An exposed arginine on a helix is the most distinctive feature of this site, and a binder has to give its charge a partner. The target is an anti-sigma factor antagonist from Actinoplanes aureus, possibly one domain of it. The binder is an antibody Fv, made of VH and VL. Every structure here is a model, and every gain, loss or tie is a computed estimate, not a laboratory measurement.

Target sequence: MPAGIGATAIATVTEDRSDVAVLHLRGELDADTAPQLQATLSQLLERPVPRIVVDLTALKFCDSVGLSALITSRQVILARGGWLRLAGANPFLAALLDTVGLSTYFPTFPSVAAALDA

Starting design: VH: DVQLQESGPSLVKPSQTLSLTCSVTGDSSSKFIISWIRKFPGNRLEYMGYVLVSMLGTYNPSLKSRISITRDTSKNQYYLDLNSVTTEDTATYYCANEVQDYWGQGTLVTVSA VL: DIVLTQSPATLSVTPGNSVSLSCRASQSVAFALHWYQQKSHESPRLLIKARDILASGIPSRFSGSGSGTDFTLSINSVETEDFGMYFCQQAFFQPRTFGGGTKLEIK

Predicted structure:
Amino acid sequence: MPAGIGATAIATVTEDRSDVAVLHLRGELDADTAPQLQATLSQLLERPVPRIVVDLTALKFCDSVGLSALITSRQVILARGGWLRLAGANPFLAALLDTVGLSTYFPTFPSVAAALDA
Amino acid sequence: DVQLQESGPSLVKPSQTLSLTCSVTGDSSSKFIISWIRKFPGNRLEYMGYVLVSMLGTYNPSLKSRISITRDTSKNQYYLDLNSVTTEDTATYYCANEVQDYWGQGTLVTVSA
Amino acid sequence: DIVLTQSPATLSVTPGNSVSLSCRASQSVAFALHWYQQKSHESPRLLIKARDILASGIPSRFSGSGSGTDFTLSINSVETEDFGMYFCQQAFFQPRTFGGGTKLEIK
């Protein structure tokens, strides 16, 4: 019985229409996991015009260090004419985003499908 | 256009708190991210951190619990407090907007006994 | 922290000639590298954002290039107003970091 690696991958990527990446986050985004997210994002940022939906459906928690990784990525993505959209935040995360003032900073959507159709 | 202007004391004694204000005028959207950057003697630049809309701040770990960046949304002002300063905190302090294409004029703060 | 190493530390050039300034990152920062100019007694001025996008109001003689860990600022036909300090900044990893600068001076 092969055991898993023991560490939960914070981020996985799927492609939509070959020009949009869906970044699926899961578990907890904090100082311990933010480097994994940034490594994944750095590969997506190799695209000429990055277009990213961040799927928060399976994300349980996010602290200020984790939020900072998303903020800095959005800044450079916008500089290249791309976009970064948030999708599927549970009620706890949605309230957190409101409390820290990020619900108007990021375009947010109730689902990945809605974010892709925007 | 956006204009930024730093204000505060030019001389601070060691162990005191350095307090600076960045006033933002022009395009007054409340969605501004204001960052603080300092330039040491010898031309080294250090990114200090930022605050977004309300109270979320992200700070350079080298400044740890010494730094606080806050804002007053009604005045469109942003504040930098740096506690327990030493002569190594002598620098020109700047505030800048999100993409850092607008900078204040900078204010030199000397920390000296 | 991500270390940005700029070279050379000082570059002497005759106006009209072209120069290239180097910035090397200790790990890949993708395209998230910005270039700033700072003249004496002035605030930094954004020249190039996101590796190769010219900032608003910046003359076309400035251009950026590179990938991942190696970045270049090019100034085609240097003019007298171009002398000063040049800094690169990575804006991908926290904390954001700057290079040590290159001084461009008249030869």

Residues are numbered sequentially along each chain, so antibody positions don't follow a standard antibody scheme. The arginine is the target's Arg80. In the starting design, Asp52 of VL forms a salt bridge with it, while Arg51 of VL brings a like charge close by. Around it lie helical residues, among them Gln38, Leu45, Ser64 and Val76, and a loop running from Val100 to Tyr105. Each trial is compared with the baseline, meaning the best design so far.

Trial 1: valine in place of Ala50 and phenylalanine in place of Ile53, both in CDR-L2 of VL, together appear to impair predicted binding to the target badly. Ile53 rests against the target's Ala79 and Arg80, and Ala50 lies lightly near Val76 and Arg80. With the changes, the model finds no reliable placement, so there are no new contacts to read. Added bulk in a close-fitting loop may be the problem. The baseline stays.

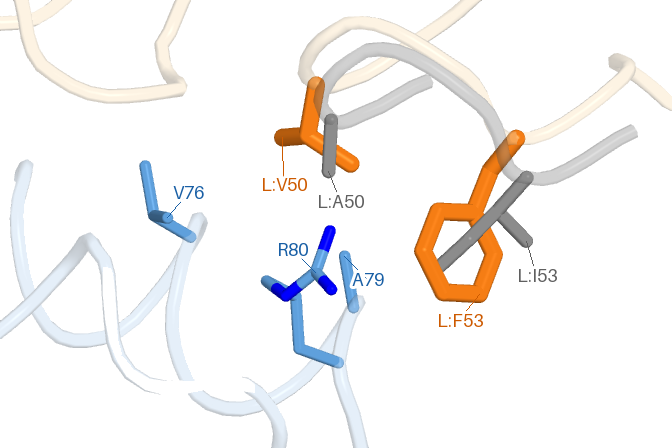
Valine in place of Ala50 and phenylalanine in place of Ile53 in VL, near the target's Val76, Ala79 and Arg80 (old side chains gray, new ones orange, target residues blue). The close-ups each come from a single predicted structure, whose polar contacts are dashed; the text follows the consensus of the predictions, so the two can differ.

Trial 2: flag on leucine in place of Ile33 (CDR-H1 of VH) with tyrosine in place of Phe92 (CDR-L3 of VL): a large predicted affinity loss. Ile33 sits against the target's Tyr105; Phe92 covers Gln38 and Ser42 and hydrogen-bonds to Gln38 through its own backbone. Again no dependable placement emerges, so the contacts can't explain the drop or divide it between the two changes. The baseline stays.

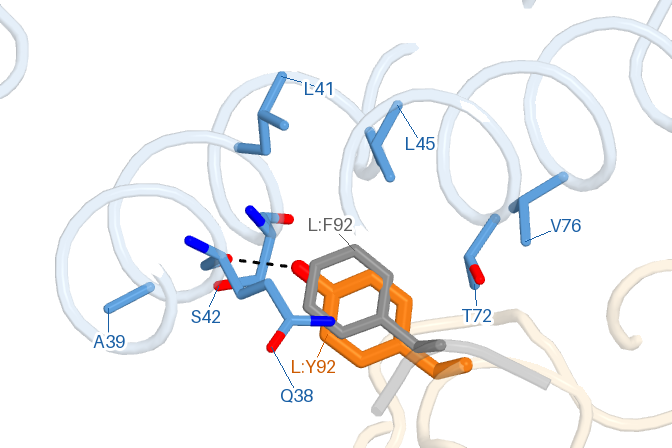
Tyrosine in place of Phe92 in VL, near the target's Gln38, Leu41, Ser42 and Leu45.

Trial 3: introduce serine in place of Val53 (CDR-H2 of VH) and glutamine in place of Phe31 (CDR-L1 of VL), and what you get is a predicted improvement in binding. Phe31 lies on the target's Leu45 and Val76. Gln31 instead hydrogen-bonds to Arg80 and to the backbone of Leu45, Glu46 and Arg47. Ser53 gains a hydrogen bond to the backbone of Val100, while Glu98 of VH loses its contact with Tyr105. A polar side chain probably suits this polar edge, though the two changes aren't separated. Both carry forward.

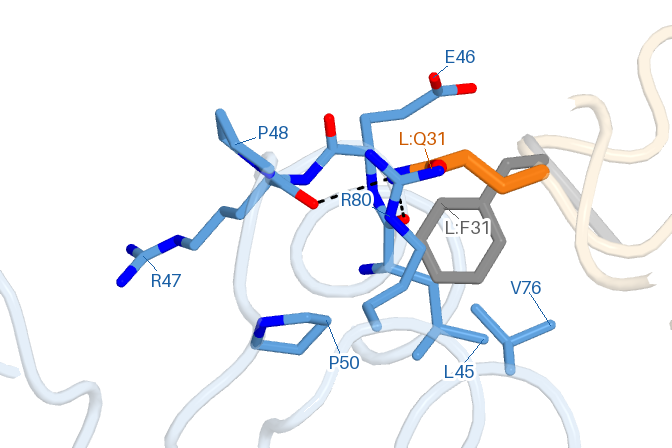
Glutamine in place of Phe31 in VL, near the target's Leu45, Glu46, Arg47 and Arg80.

Trial 4: with glycine in place of Lys31 (CDR-H1) and leucine in place of Val99 (CDR-H3), both in VH, predicted binding to the target is stronger than for the baseline. Lys31 gives up a backbone hydrogen bond to the target's Tyr105, and Gly31 keeps only a light touch there. Leu99 covers Gln75 as Val99 does, perhaps more fully because it is larger. Nearby, the hydrogen bond to the backbone of Val100 passes from Ser53 to Ser54. Both changes carry forward.

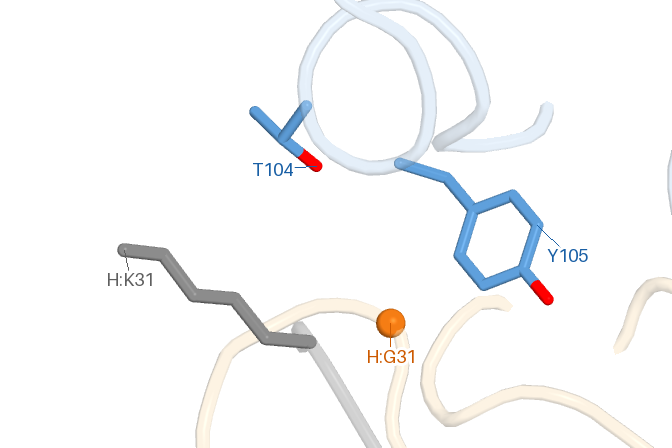
Glycine in place of Lys31 in VH, near the target's Thr104 and Tyr105.

Trial 5: with tyrosine in place of Gln31 (CDR-L1) and serine in place of Phe93 (CDR-L3) introduced, both in VL, the predicted affinity of the binder for the target falls sharply. Tyr31 lies over Leu45, Glu46 and Arg80 but loses the hydrogen bonds Gln31 makes. Phe93 rests on the target's Gln38; Ser93 has no steady contact. The small serine probably leaves that surface uncovered, but the trial can't say which change costs more. The baseline stays.

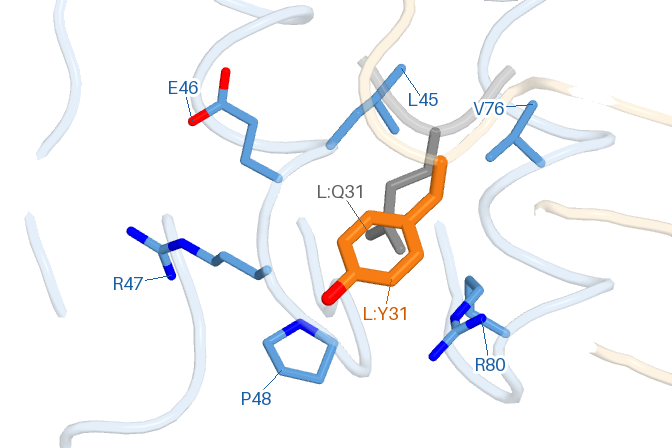
Tyrosine in place of Gln31 in VL, near the target's Leu45, Glu46 and Arg80.

Trial 6: flagging phenylalanine in place of Leu56 (CDR-H2 of VH) with tyrosine in place of Gln31 of VL, predicted to be probably indistinguishable from the baseline. Phe56 keeps Leu56's contacts with Ser64, Val100 and Leu102 and adds Leu67, Ser68 and Ile71. Tyr31 again trades hydrogen bonds for broad contact, reaching Arg47 and Pro48 as well. A gain at one position may offset a loss at the other, but nothing here isolates either. The baseline stays.

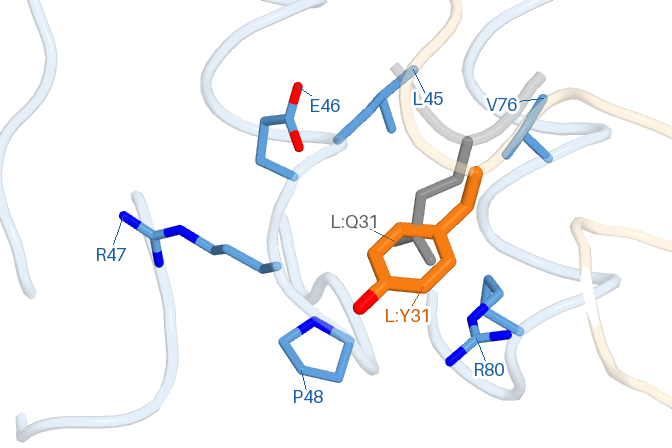
Tyrosine in place of Gln31 in VL, near the target's Leu45, Arg47, Pro48 and Arg80.

Trial 7: asparagine in place of Ala30 (CDR-L1) and histidine in place of Ala91 (CDR-L3), both in VL, appear to impair predicted binding to the target severely. On paper Asn30 does more than Ala30, which only rests on the target's Ser42: it hydrogen-bonds to Ser42 and reaches Leu45 and Glu46. His91 touches Thr72, Gln75 and Val76 lightly, where Ala91 grazes Thr72 alone. The contacts don't explain the result. The baseline stays.

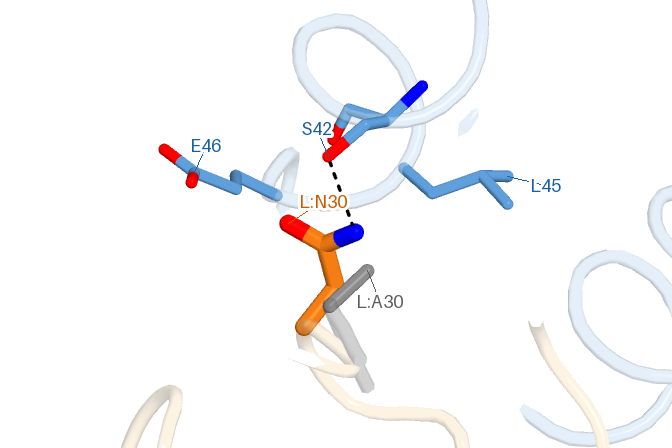
Asparagine in place of Ala30 in VL, near the target's Ser42, Leu45 and Glu46.

Trial 8: flag on asparagine in place of Ser30 (CDR-H1 of VH) with phenylalanine in place of Ala32 (CDR-L1 of VL): a predicted affinity loss. Asn30 stays at the margin near the target's Thr104, like Ser30. Phe32 fills far more space than Ala32, meeting Leu45, Thr72, Ser73 and Val76. Yet Ala30 of VL loses Ser42, and Gln31 loses its bond to the backbone of Arg47; the extra bulk may be disturbing its neighbours. The baseline stays.

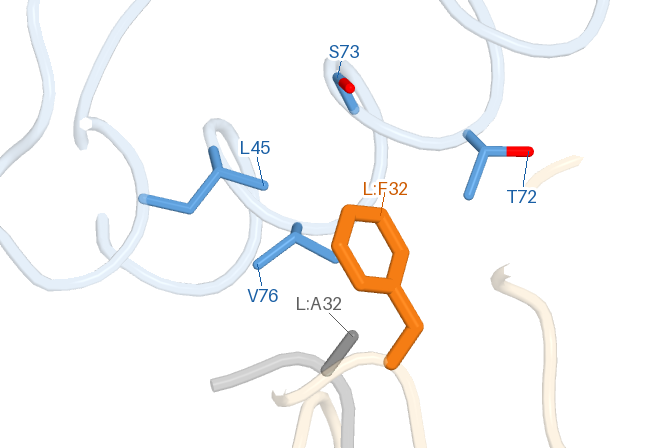
Phenylalanine in place of Ala32 in VL, near the target's Leu45, Thr72, Ser73 and Val76.

Trial 9: introduce glycine in place of Leu52 (CDR-H2 of VH) and tryptophan in place of Arg51 (CDR-L2 of VL), and what you get is a large predicted decline in binding. Leu52 lies against the target's Tyr105, and Arg51 sits near the like-charged Arg80. The model gives no trustworthy placement for the changed design. Glycine has no side chain to cover Tyr105, which may contribute, but the tryptophan can't be ruled out as the cause. The baseline stays.

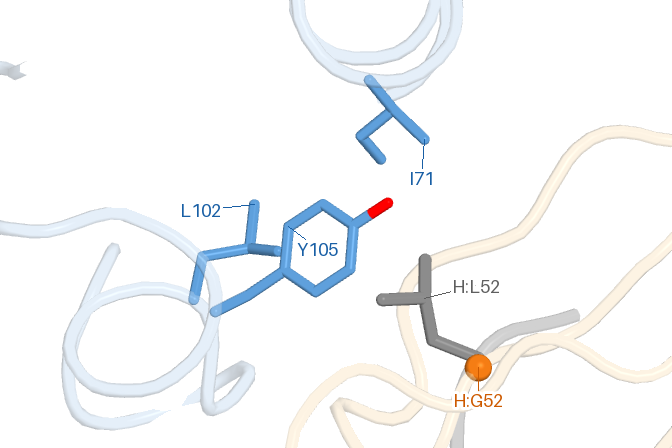
Glycine in place of Leu52 in VH, near the target's Ile71, Leu102 and Tyr105.

Trial 10: with serine in place of Gly31 (CDR-H1 of VH) and glycine in place of Lys49 (VL framework), predicted binding to the target is weaker than for the baseline. Ser31 only grazes Thr104 and Tyr105, much as Gly31 grazes Tyr105. Lys49 rests on the target's Ala79, and Gly49 loses that contact, probably because no side chain remains to reach it. Glu98 of VH gains a salt bridge with Arg74, without rescuing the prediction. The baseline stays.

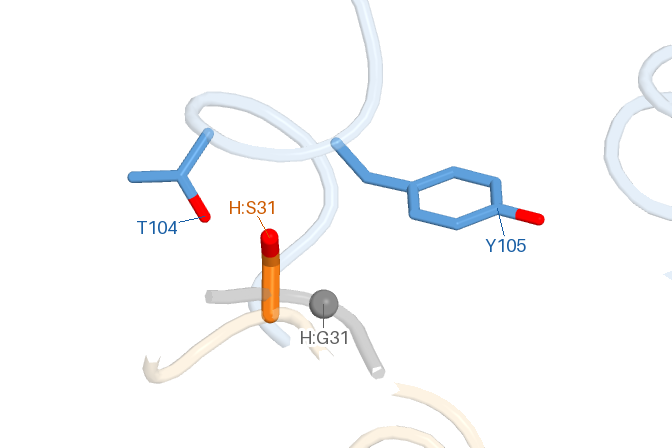
Serine in place of Gly31 in VH, near the target's Thr104 and Tyr105.

Trial 11: with leucine in place of Ser30 (CDR-H1 of VH) and arginine in place of Lys49 (VL framework) introduced, the predicted affinity of the binder for the target drops steeply. Leu30 gains contact with the target's Thr104, and Arg49 still covers Ala79. Elsewhere, Leu52 of VH loses Tyr105, Ser54 loses its bond to the backbone of Val100, and Gln31 of VL loses its bond to the backbone of Arg47. Those losses may outweigh the local gain. The baseline stays.

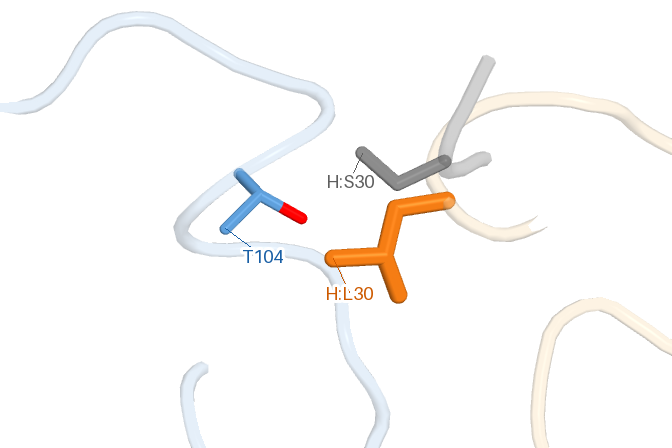
Leucine in place of Ser30 in VH, near the target's Thr104.

Trial 12: flagging four changes, glutamine in place of Ser30 and aspartate in place of Leu99 in VH, with phenylalanine in place of Ile53 and glutamine in place of Phe93 in VL, predicted to be probably looser than the baseline. Phe53 settles on the target's Arg80, but Asp99 loses Gln75 and Gln93 loses Gln38. Small or polar replacements probably cover those two glutamines less well, though no single change can be blamed. The baseline stays.

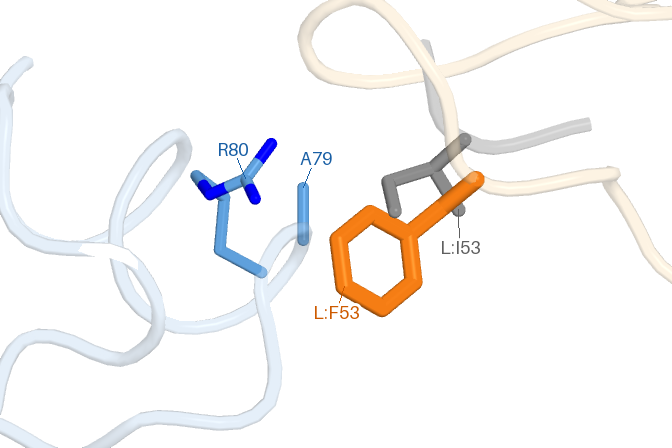
Phenylalanine in place of Ile53 in VL, near the target's Ala79 and Arg80.

Trial 13: threonine in place of Ser30 and phenylalanine in place of Leu56 in VH, with valine in place of Ile53 and tyrosine in place of Arg96 in VL, appear to improve predicted binding to the target. Phe56 reaches Leu67 and Ile71 besides Ser64 and Leu102, probably helped by its larger nonpolar surface. Val53 rests on Arg80, and Tyr96 exchanges Arg96's hydrogen bond to Gln75 for one to Thr72. Thr30 has no steady contact. The credit is shared, and all four carry forward.

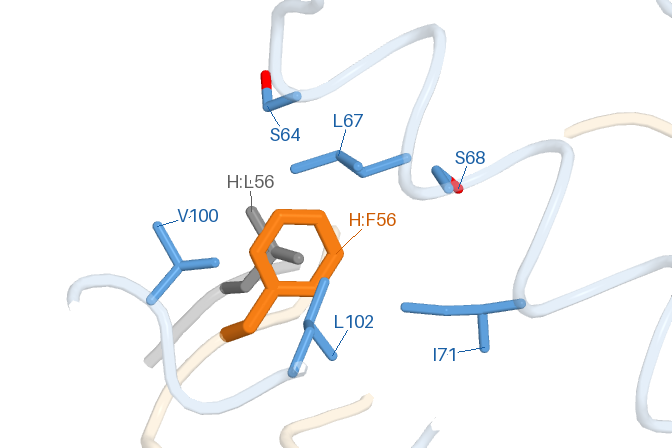
Phenylalanine in place of Leu56 in VH, near the target's Ser64, Leu67, Ile71 and Leu102.

Trial 14: flag on glycine in place of Ala30, tyrosine in place of Gln31, leucine in place of Ala91 and leucine in place of Gln94, all in VL: a large predicted affinity loss. Gly30 gives up the target's Ser42. Tyr31 keeps a hydrogen bond to the backbone of Glu46 but loses those to Arg80, Leu45 and Arg47. Leu91 gains Gln75; Leu94 holds nothing steadily. Lost polar contacts at Tyr31 may contribute. The baseline stays.

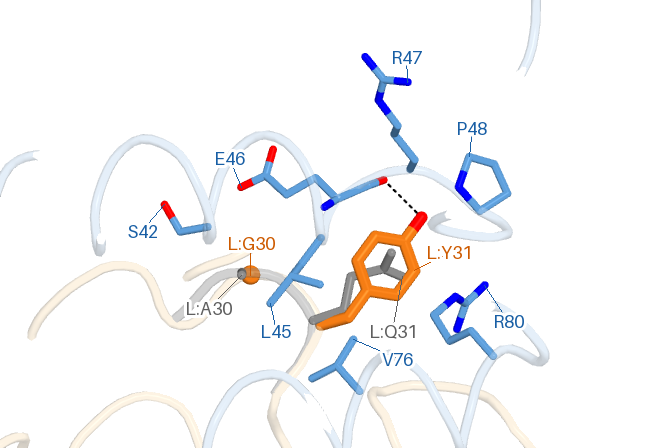
Tyrosine in place of Gln31 and glycine in place of Ala30 in VL, near the target's Ser42, Glu46, Arg47 and Arg80.

Trial 15: introduce tyrosine in place of Gln31, tyrosine in place of Phe92, glutamine in place of Phe93 and leucine in place of Gln94, all in VL, and what you get is a predicted decline in binding. Tyr92 hydrogen-bonds to the target's Ser42 but leaves Leu41 and Leu45, which Phe92 covers. Gln93 loses Gln38, and Tyr31 loses its predecessor's hydrogen bonds. Leu94 remains marginal. The added hydroxyl on Tyr92 probably fits that nonpolar patch less well. The baseline stays.

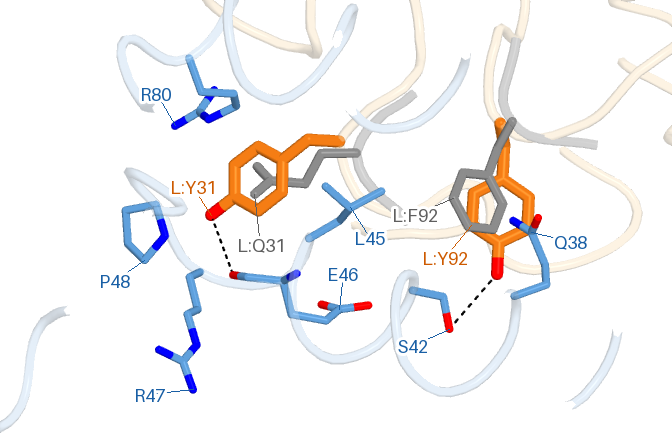
Tyrosine in place of Gln31 and tyrosine in place of Phe92 in VL, near the target's Ser42, Leu45, Glu46 and Arg80.

Trial 16: with leucine in place of Ile33 (CDR-H1 of VH) and leucine in place of Val53 (CDR-L2 of VL), predicted binding to the target is weaker than for the baseline. Leu33 has only a glancing contact with Gln75, where Ile33 sits firmly. Leu53 covers Ala79 as well as Arg80, but Ala50 and Lys49 of VL lose their contacts with Arg80 and Ala79. The longer Leu53 may be crowding them. The baseline stays.

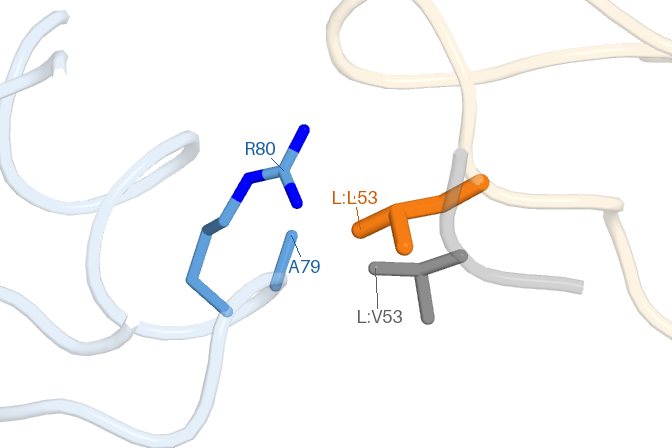
Leucine in place of Val53 in VL, near the target's Ala79 and Arg80.

The best design overall is therefore the one from trial 13, which also carries the changes of trials 3 and 4. It is predicted to bind far better than the starting design.

Final design: VH: DVQLQESGPSLVKPSQTLSLTCSVTGDSSTGFIISWIRKFPGNRLEYMGYVLSSMFGTYNPSLKSRISITRDTSKNQYYLDLNSVTTEDTATYYCANELQDYWGQGTLVTVSA VL: DIVLTQSPATLSVTPGNSVSLSCRASQSVAQALHWYQQKSHESPRLLIKARDVLASGIPSRFSGSGSGTDFTLSINSVETEDFGMYFCQQAFFQPYTFGGGTKLEIK

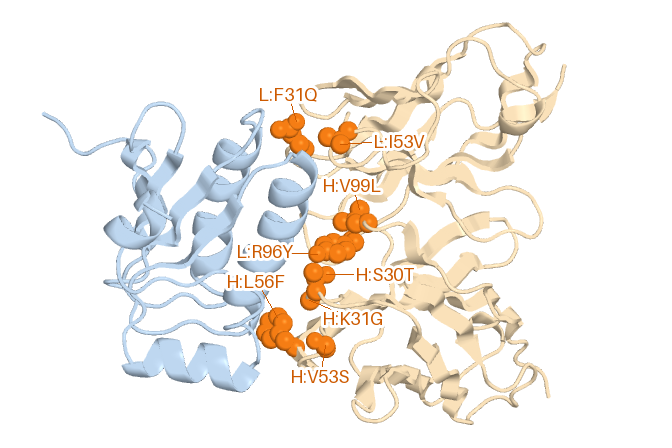
The whole final complex, with the target pale blue, the binder pale orange, and the side chains that differ from the start as orange spheres.

What this target wants, as far as the predictions go, is a polar grip around Arg80 and snug nonpolar cover elsewhere. In VL, Asp52 supplies the opposite charge for Arg80, though no trial tests it. Gln31 adds hydrogen bonds to Arg80 and the neighbouring backbone; tyrosine there never beats the baseline, but always arrives with other changes. Position 53 seems to favor a compact side chain such as valine, since phenylalanine and leucine appear only in losing sets. Lys49 is best left alone, as both replacements coincide with losses.

At the other end of VL, the predictions favor aromatic rings: Phe92 over Leu41, Ser42 and Leu45, and Phe93 over Gln38. Polar or small replacements for them occur only in weaker designs. Ala30, Ala32 and Ala91 also look best kept, because every replacement tried there accompanies a loss, even when it adds contacts.

In VH, a large nonpolar residue at 56 suits the groove between Ser64, Leu67, Ile71 and Leu102, with phenylalanine in the best design. Leu99 and Ile33 cover Gln75, Leu52 covers Tyr105, and Ser54 holds the backbone of Val100. Avoid charge at 99 and added bulk where the fit is already close, and don't count on extra contacts alone: several weaker designs have them. Most of these lessons come from changes made together, so each is a lead to test singly.